# Designing a minibinder against a DUF7508 domain-containing protein from Pseudomonadota

Target sequence: MSIRLDKPFQVLNEENIKPIQGHLGVYQLAEPNGYVIYIGYAGGRSLFGLNSELKKELKQRDGKETLFRYEINMQYISRYEELLMLHQVDFGELPERVQKEHPHKVGRLTPLA

Starting binder sequence: MDEELAEKMKEILEPILLEEGFTEDQAEDAIVWIFGKLFGSEEMREVLEEIKTEEELERFIERNRSNFKRLGRDFLRELEEQNQ

A model of the two together, with the target as the first chain:
Amino acid sequence: MSIRLDKPFQVLNEENIKPIQGHLGVYQLAEPNGYVIYIGYAGGRSLFGLNSELKKELKQRDGKETLFRYEINMQYISRYEELLMLHQVDFGELPERVQKEHPHKVGRLTPLA
Amino acid sequence: MDEELAEKMKEILEPILLEEGFTEDQAEDAIVWIFGKLFGSEEMREVLEEIKTEEELERFIERNRSNFKRLGRDFLRELEEQNQ
């Protein structure tokens, strides 16, 4: 069992978001080639959980072709932090948007030289 | 159910859960979890579709107050089980 979020990607659009009704959890956004560009979560402040957050992401992408995948998880904060750590291990840095939004998390991870 | 009624539903449910001893963070998470259960059920979506006004929503929640409290306790139990 992998601790990475390695589920198949789906196209980020209204049709694929619609069946995701609520839920606490985590998600990844990627470019069409599968390169992860963002890692996020949906908690109790999201009215419809993952549905709400993915709708916001779709709007923010402003028509740019985007993939996503998600995991329903009641302990979304710790899972989110785990995914950030794994991304940094795998790619040497956090996604650029995450670094801008959460500069403190960049300083908390110890990269392998 | 439209977003305005869903916002109102959250506003009504939160104090109910707080009275049961939930923290604010627990109540917020529980409500999102509960929405996932309700909107994920075809039977419950049909029931929720018939609610069109805040008055109808308030009556629905009051009629089902004990069921919502039980759903909140189910959330806490599942969270604890996930932690084990």

Every structure and binding outcome here is predicted by computation, and none has been measured.

## Design 1: W33V

Binder W33, in helix 2, only grazes target M74. What does a much smaller valine do here?

Result: The design ranks better and becomes the parent, the best so far, on which further mutations are made. V33 rests against target L24, while binder V32 gains contact with target G22 and binder Q82 with target M74. Removing the bulky ring probably lets the helix settle closer.

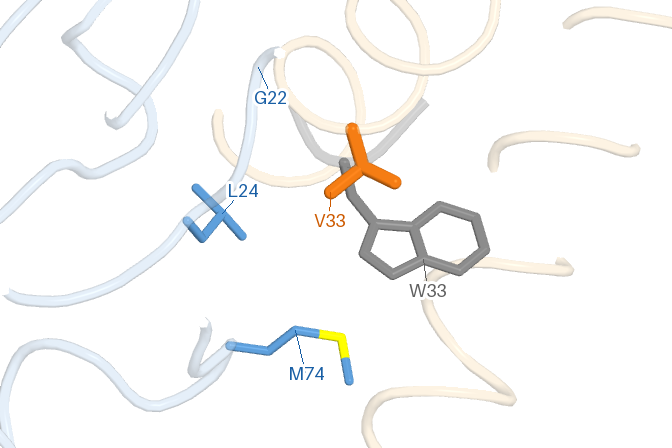
W33V near target G22, L24 and M74, with the old side chain gray, the new one orange and target residues blue. Here and below, any dashes link polar atoms that lie close in one sampled model; the discussion ignores those that don't recur across predictions.

## Design 2: G36I

Binder G36, one helical turn along, lightly brushes target loop residues Q21 and G22. How does isoleucine fare?

Result: The mutation is predicted to be severely damaging, with no reliable binding pose. A hydrophobic side chain that branches next to the backbone may crowd this polar loop.

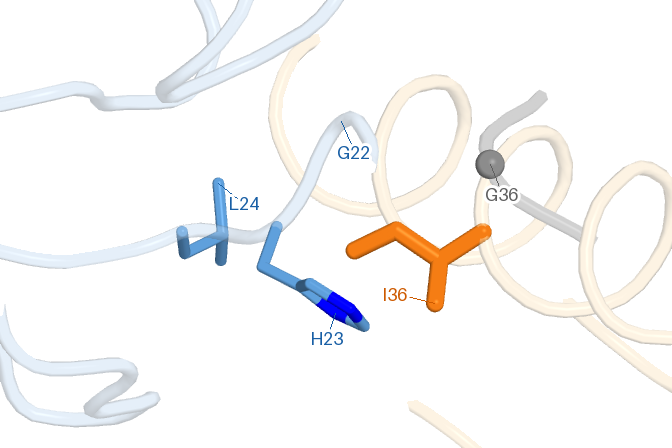
G36I beside target G22, H23 and L24.

## Design 3: G36Q

The parent still has G36 just reaching target Q21 and G22. What about glutamine?

Result: G36Q is predicted to be advantageous and is carried forward. Q36 hydrogen-bonds to target Q21 and lies against G22 and H23, so a flexible, neutral amide seems to suit this loop. Binder E3 also gains contact with target L47, although binder V32 leaves target G22 and binder Q82 loses hydrogen bonds to target N73 and the M74 backbone.

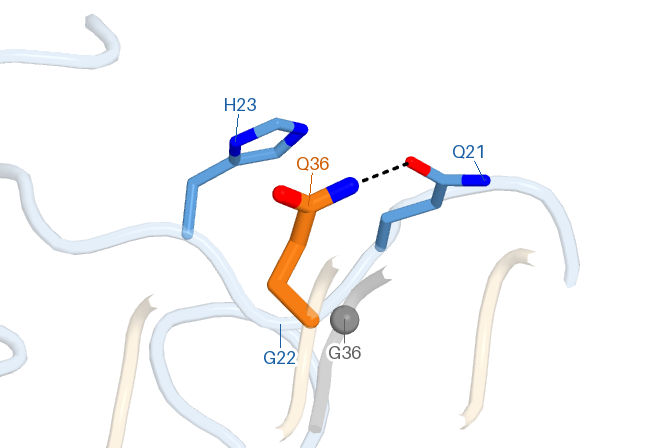
G36Q with target Q21, G22 and H23.

## Design 4: F35H

Binder F35, in helix 2, sits against target L47 and F48. Can histidine stand in for it?

Result: This design ranks worse. H35 keeps contact with F48 and hydrogen-bonds to the L47 backbone, but binder K10 loses its hydrogen bond to the target G44 backbone. The new bond probably cannot make up for placing a polar ring against hydrophobic side chains.

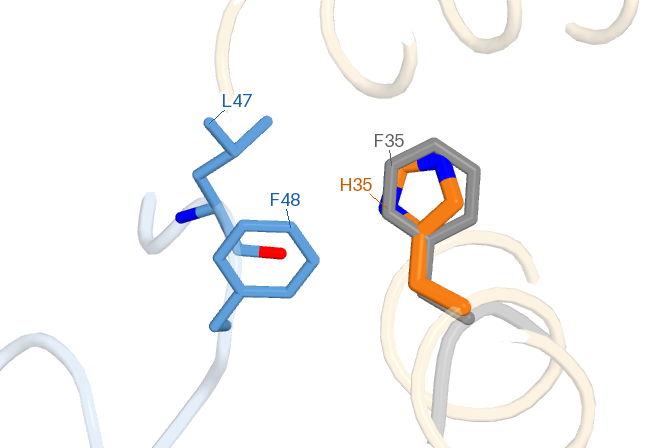
F35H next to target L47 and F48.

## Design 5: F68L

Binder F68, in helix 4, makes no lasting contact with the target. Does leucine change anything?

Result: The ranking is about the same, and the parent stays. L68 also lies away from the interface, which likely explains the tolerance. Binder K10 trades its bond to target G44 for contact with L47.

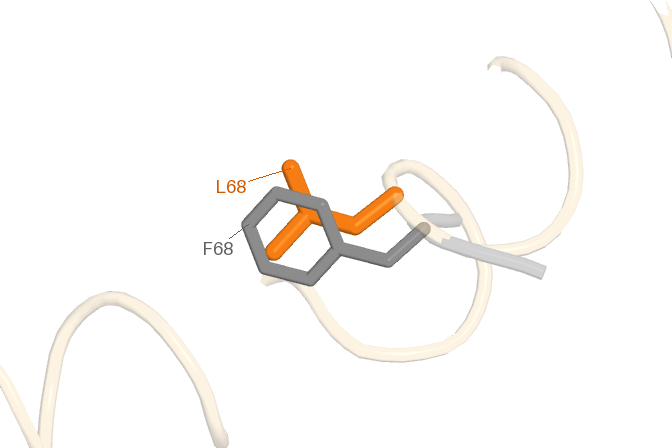
F68L, with no target residue close enough to be drawn.

## Design 6: L79P

Binder L79, in helix 4, lightly touches target M74 and Q75. What follows from placing proline here?

Result: The design ranks far worse. P79 meets M74, but binder E3, K10 and F35 lose contacts with target L47, G44 and F48, respectively. Proline lacks the backbone NH needed within a helix, so it may distort helix 4 and shift the whole binder.

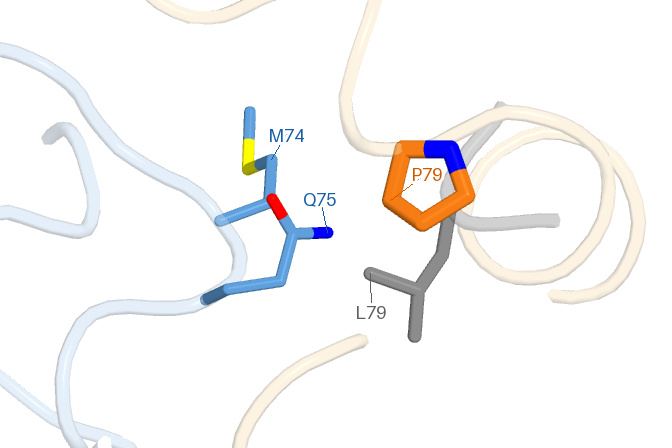
L79P near target M74 and Q75.

## Design 7: D29S and F39L

In helix 2, binder D29 touches target L24 and Y76 and hydrogen-bonds to Y76 and the G44 backbone. Binder F39 rests on target F48. What happens when both shrink?

Result: Together they are predicted to be highly damaging, and no dependable pose emerges. Serine may be too short for the aspartate's bonds, and leucine gives up an aromatic pairing, but their effects cannot be separated.

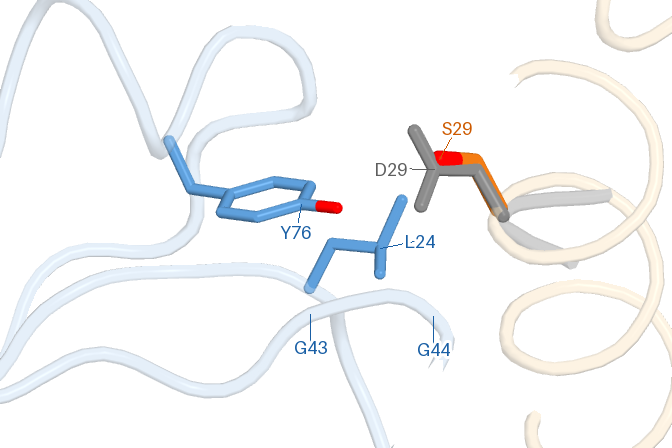
D29S, laid onto the parent's pose, with target L24, G43, G44 and Y76.

## Design 8: A6F

Binder A6, in helix 1, nestles against target L47 and F48. How does phenylalanine compare?

Result: A6F ranks far worse, and the complex cannot be modelled with confidence. The partners are hydrophobic, but alanine probably already fills the available space.

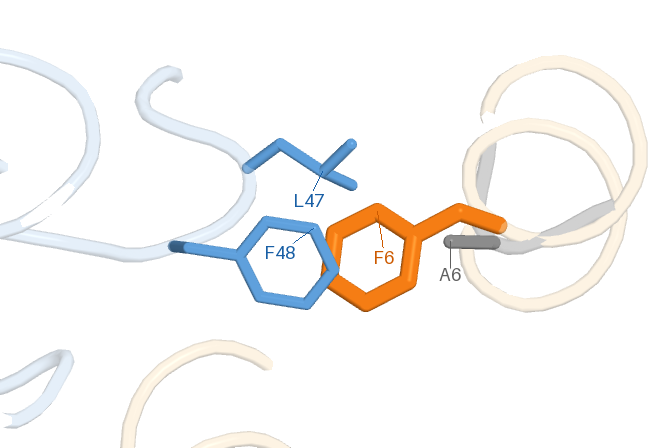
A6F, laid onto the parent's pose, beside target L47 and F48.

## Design 9: E3Y

Binder E3, near the start of helix 1, contacts target L47. What does tyrosine bring?

Result: The mutation is predicted to be damaging. Y3 reaches target L47, F48 and S52, and binder M1 also meets F48. These added contacts do not explain the decline.

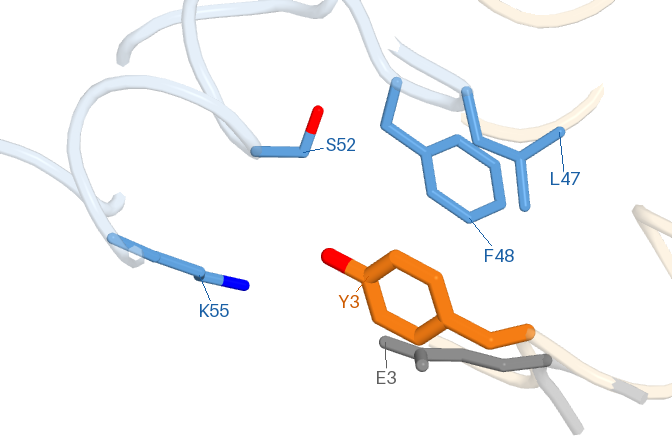
E3Y among target L47, F48, S52 and K55.

## Design 10: Q36R

Binder Q36 hydrogen-bonds to target Q21 and touches G22 and H23. How does the longer, positively charged arginine do?

Result: It ranks far worse. R36 touches the same residues but bonds to H23 instead of Q21. Binder E3 and A6 lose target L47, and binder K10 loses its bond to target G44. Accommodating arginine may pull helix 1 out of position.

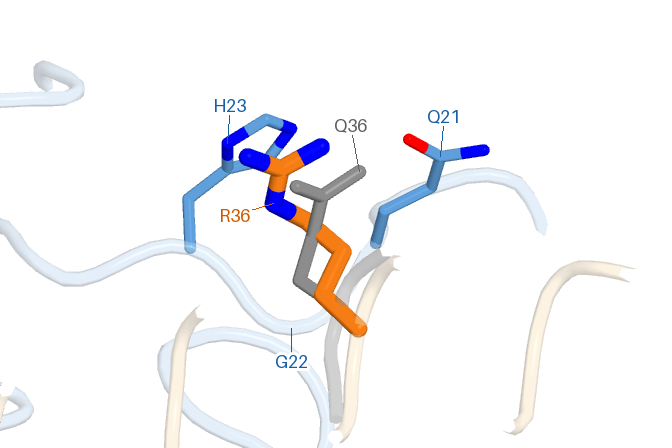
Q36R with target Q21, G22 and H23.

## Design 11: D29Q and F75Y

Binder D29 bonds to target G44 and Y76, while binder F75, in helix 4, lies against target L24 and M74. What if the first becomes a longer, neutral amide and the second gains a hydroxyl?

Result: The pair is predicted to be severely damaging, leaving no trustworthy pose. Glutamine could disrupt the hydrogen-bond geometry, or tyrosine could bury a polar group on a hydrophobic surface. Either or both may be responsible.

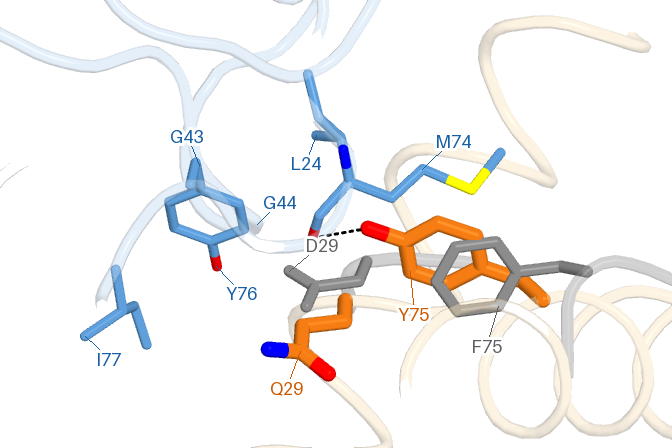
D29Q and F75Y near target L24, G44, M74 and Y76.

## Design 12: Q36Y and L79Q

Binder Q36 engages target Q21, G22 and H23, and binder L79 grazes target M74 and Q75. How do an aromatic ring at 36 and an amide at 79 fare together?

Result: The design ranks far worse, and its placement on the target is uncertain. Tyrosine may be too bulky for the loop, and glutamine removes a hydrophobic side chain near M74. Neither is tested alone.

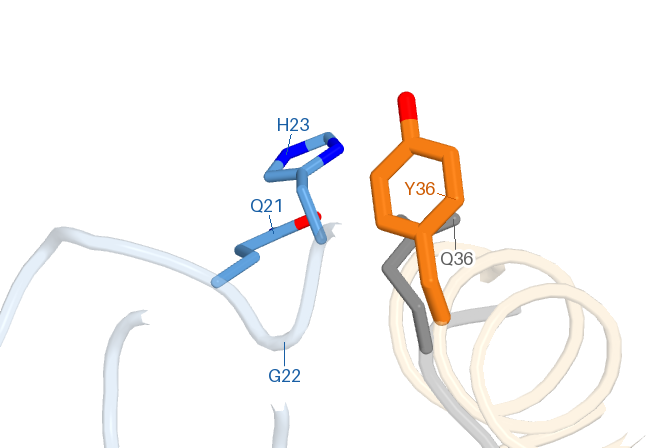
Q36Y beside target Q21, G22 and H23.

## Design 13: E28G and F68L

Binder E28, in helix 2, leans on target G44, while binder F68 has no steady target partner. What comes of making both smaller?

Result: This combination ranks better, and both mutations enter the parent. G28 only skims G44, L68 stays off the interface, and binder Q82 gains a hydrogen bond to target Q75. F68L alone made little difference, which suggests that removing the glutamate eases the fit against the loop, though E28G is never tested alone.

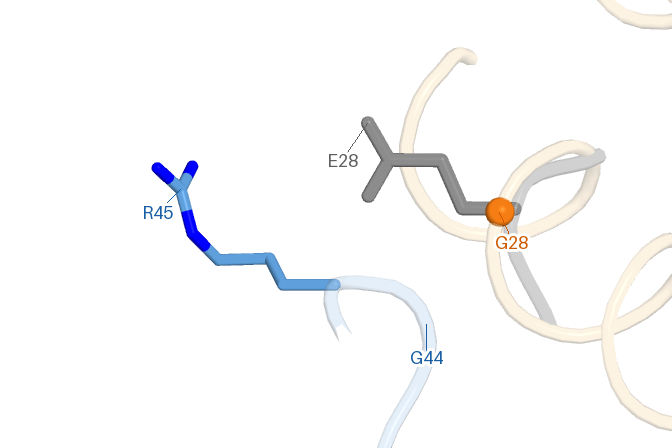
E28G near target G44 and R45.

## Design 14: V32A

Binder V32, in helix 2, fits against target L24 and G44. What is the effect of trimming it to alanine?

Result: V32A is predicted to be strongly damaging. A32 makes only glancing contact with target G22, L24, G43 and G44, and binder Q82 loses its bond to target Q75. Valine's methyl groups probably fill a hollow that alanine leaves open.

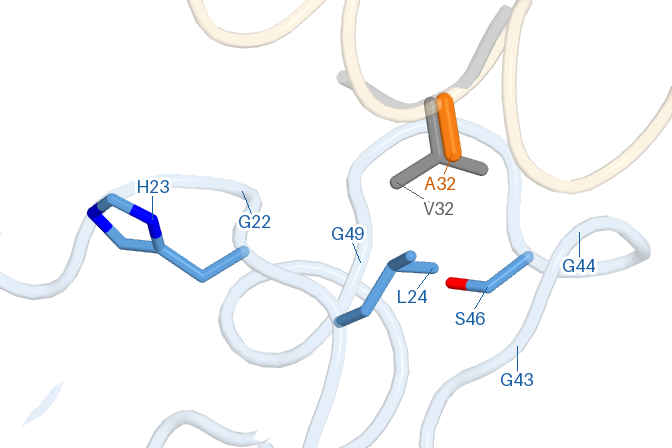
V32A among target G22, L24, G43 and G44.

## Design 15: Q82E

Binder Q82, late in helix 4, touches target M74 and hydrogen-bonds to Q75. Does swapping its amide for a carboxylate matter?

Result: The mutation is predicted to be tolerated, with little change, and the parent is kept. E82 retains the M74 contact without the Q75 bond, suggesting that this bond contributes little.

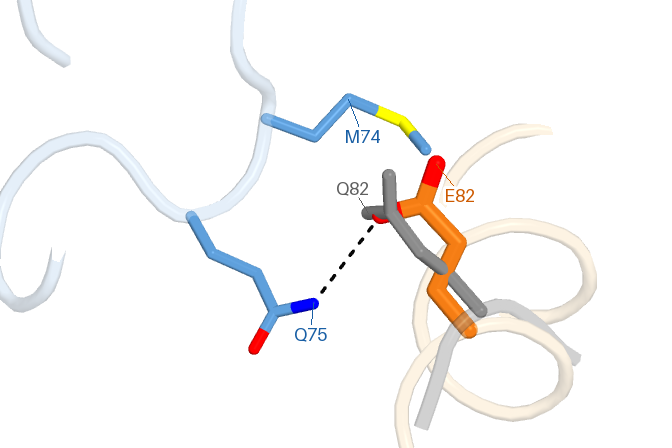
Q82E beside target M74 and Q75.

## Design 16: G28E and Q36G

Binder G28 skims target G44, and binder Q36 engages target Q21, G22 and H23. What happens when both revert to their starting residues?

Result: The design ranks far worse. E28 leans on G44 again, while G36 barely reaches Q21 and G22. Binder E3 loses target L47, and binder Q82 its bond to target Q75. Losing Q36's hydrogen bond plausibly contributes, given design 3, but the two reversions are not separated here.

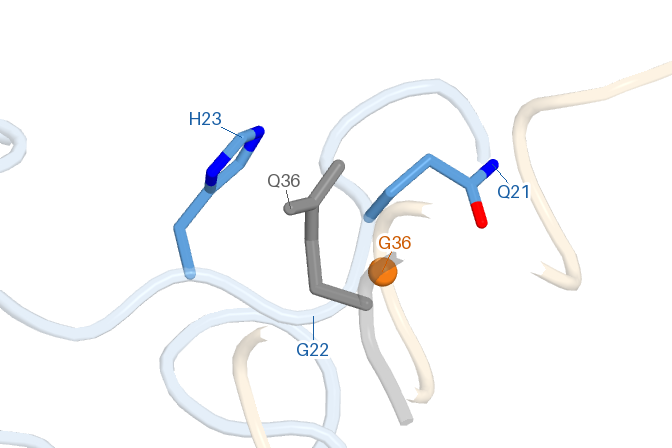
Q36G with target Q21, G22 and H23.

## The final design

Design 13 is the best overall. It carries E28G, W33V, G36Q and F68L, ranks far better than the start, and has a confidently predicted interface.

Final binder sequence: MDEELAEKMKEILEPILLEEGFTEDQAGDAIVVIFQKLFGSEEMREVLEEIKTEEELERFIERNRSNLKRLGRDFLRELEEQNQ

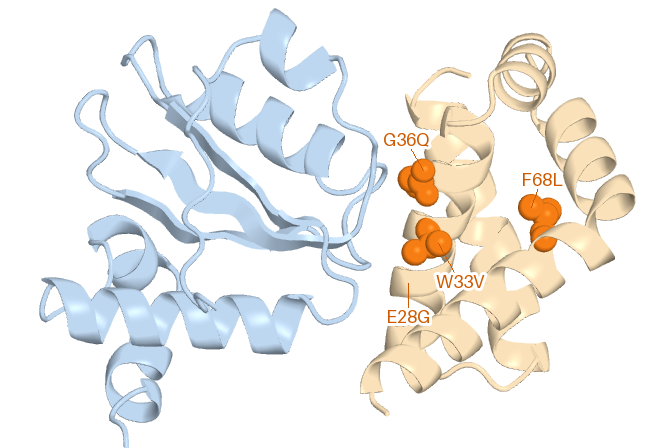
The final complex, with the target pale blue, the binder pale orange and side chains that differ from the start as orange spheres.

## What this target wants from a binder

The predictions favor close-fitting hydrophobic side chains on two patches. Target L47 and F48 take a small alanine at binder position 6 and phenylalanine at 35, with binder F39 also covering F48. Target L24 takes valines at binder positions 32 and 33, while binder F75 spans target L24 and M74.

Among polar contacts, they favor glutamine at binder position 36 facing target Q21, G22 and H23. Binder D29 bonds to target Y76 and the G44 backbone, which binder K10 also engages. D29, F39 and F75 look worth keeping, though each is changed only alongside another mutation. Glycine at binder position 28 appears helpful, while 68 accepts leucine and 82 glutamate.

In the binder, the predictions argue against aromatic rings at 3 and 6, alanine at 32, histidine at 35, isoleucine or arginine at 36, and proline at 79. Fit appears to matter more than simply adding contacts.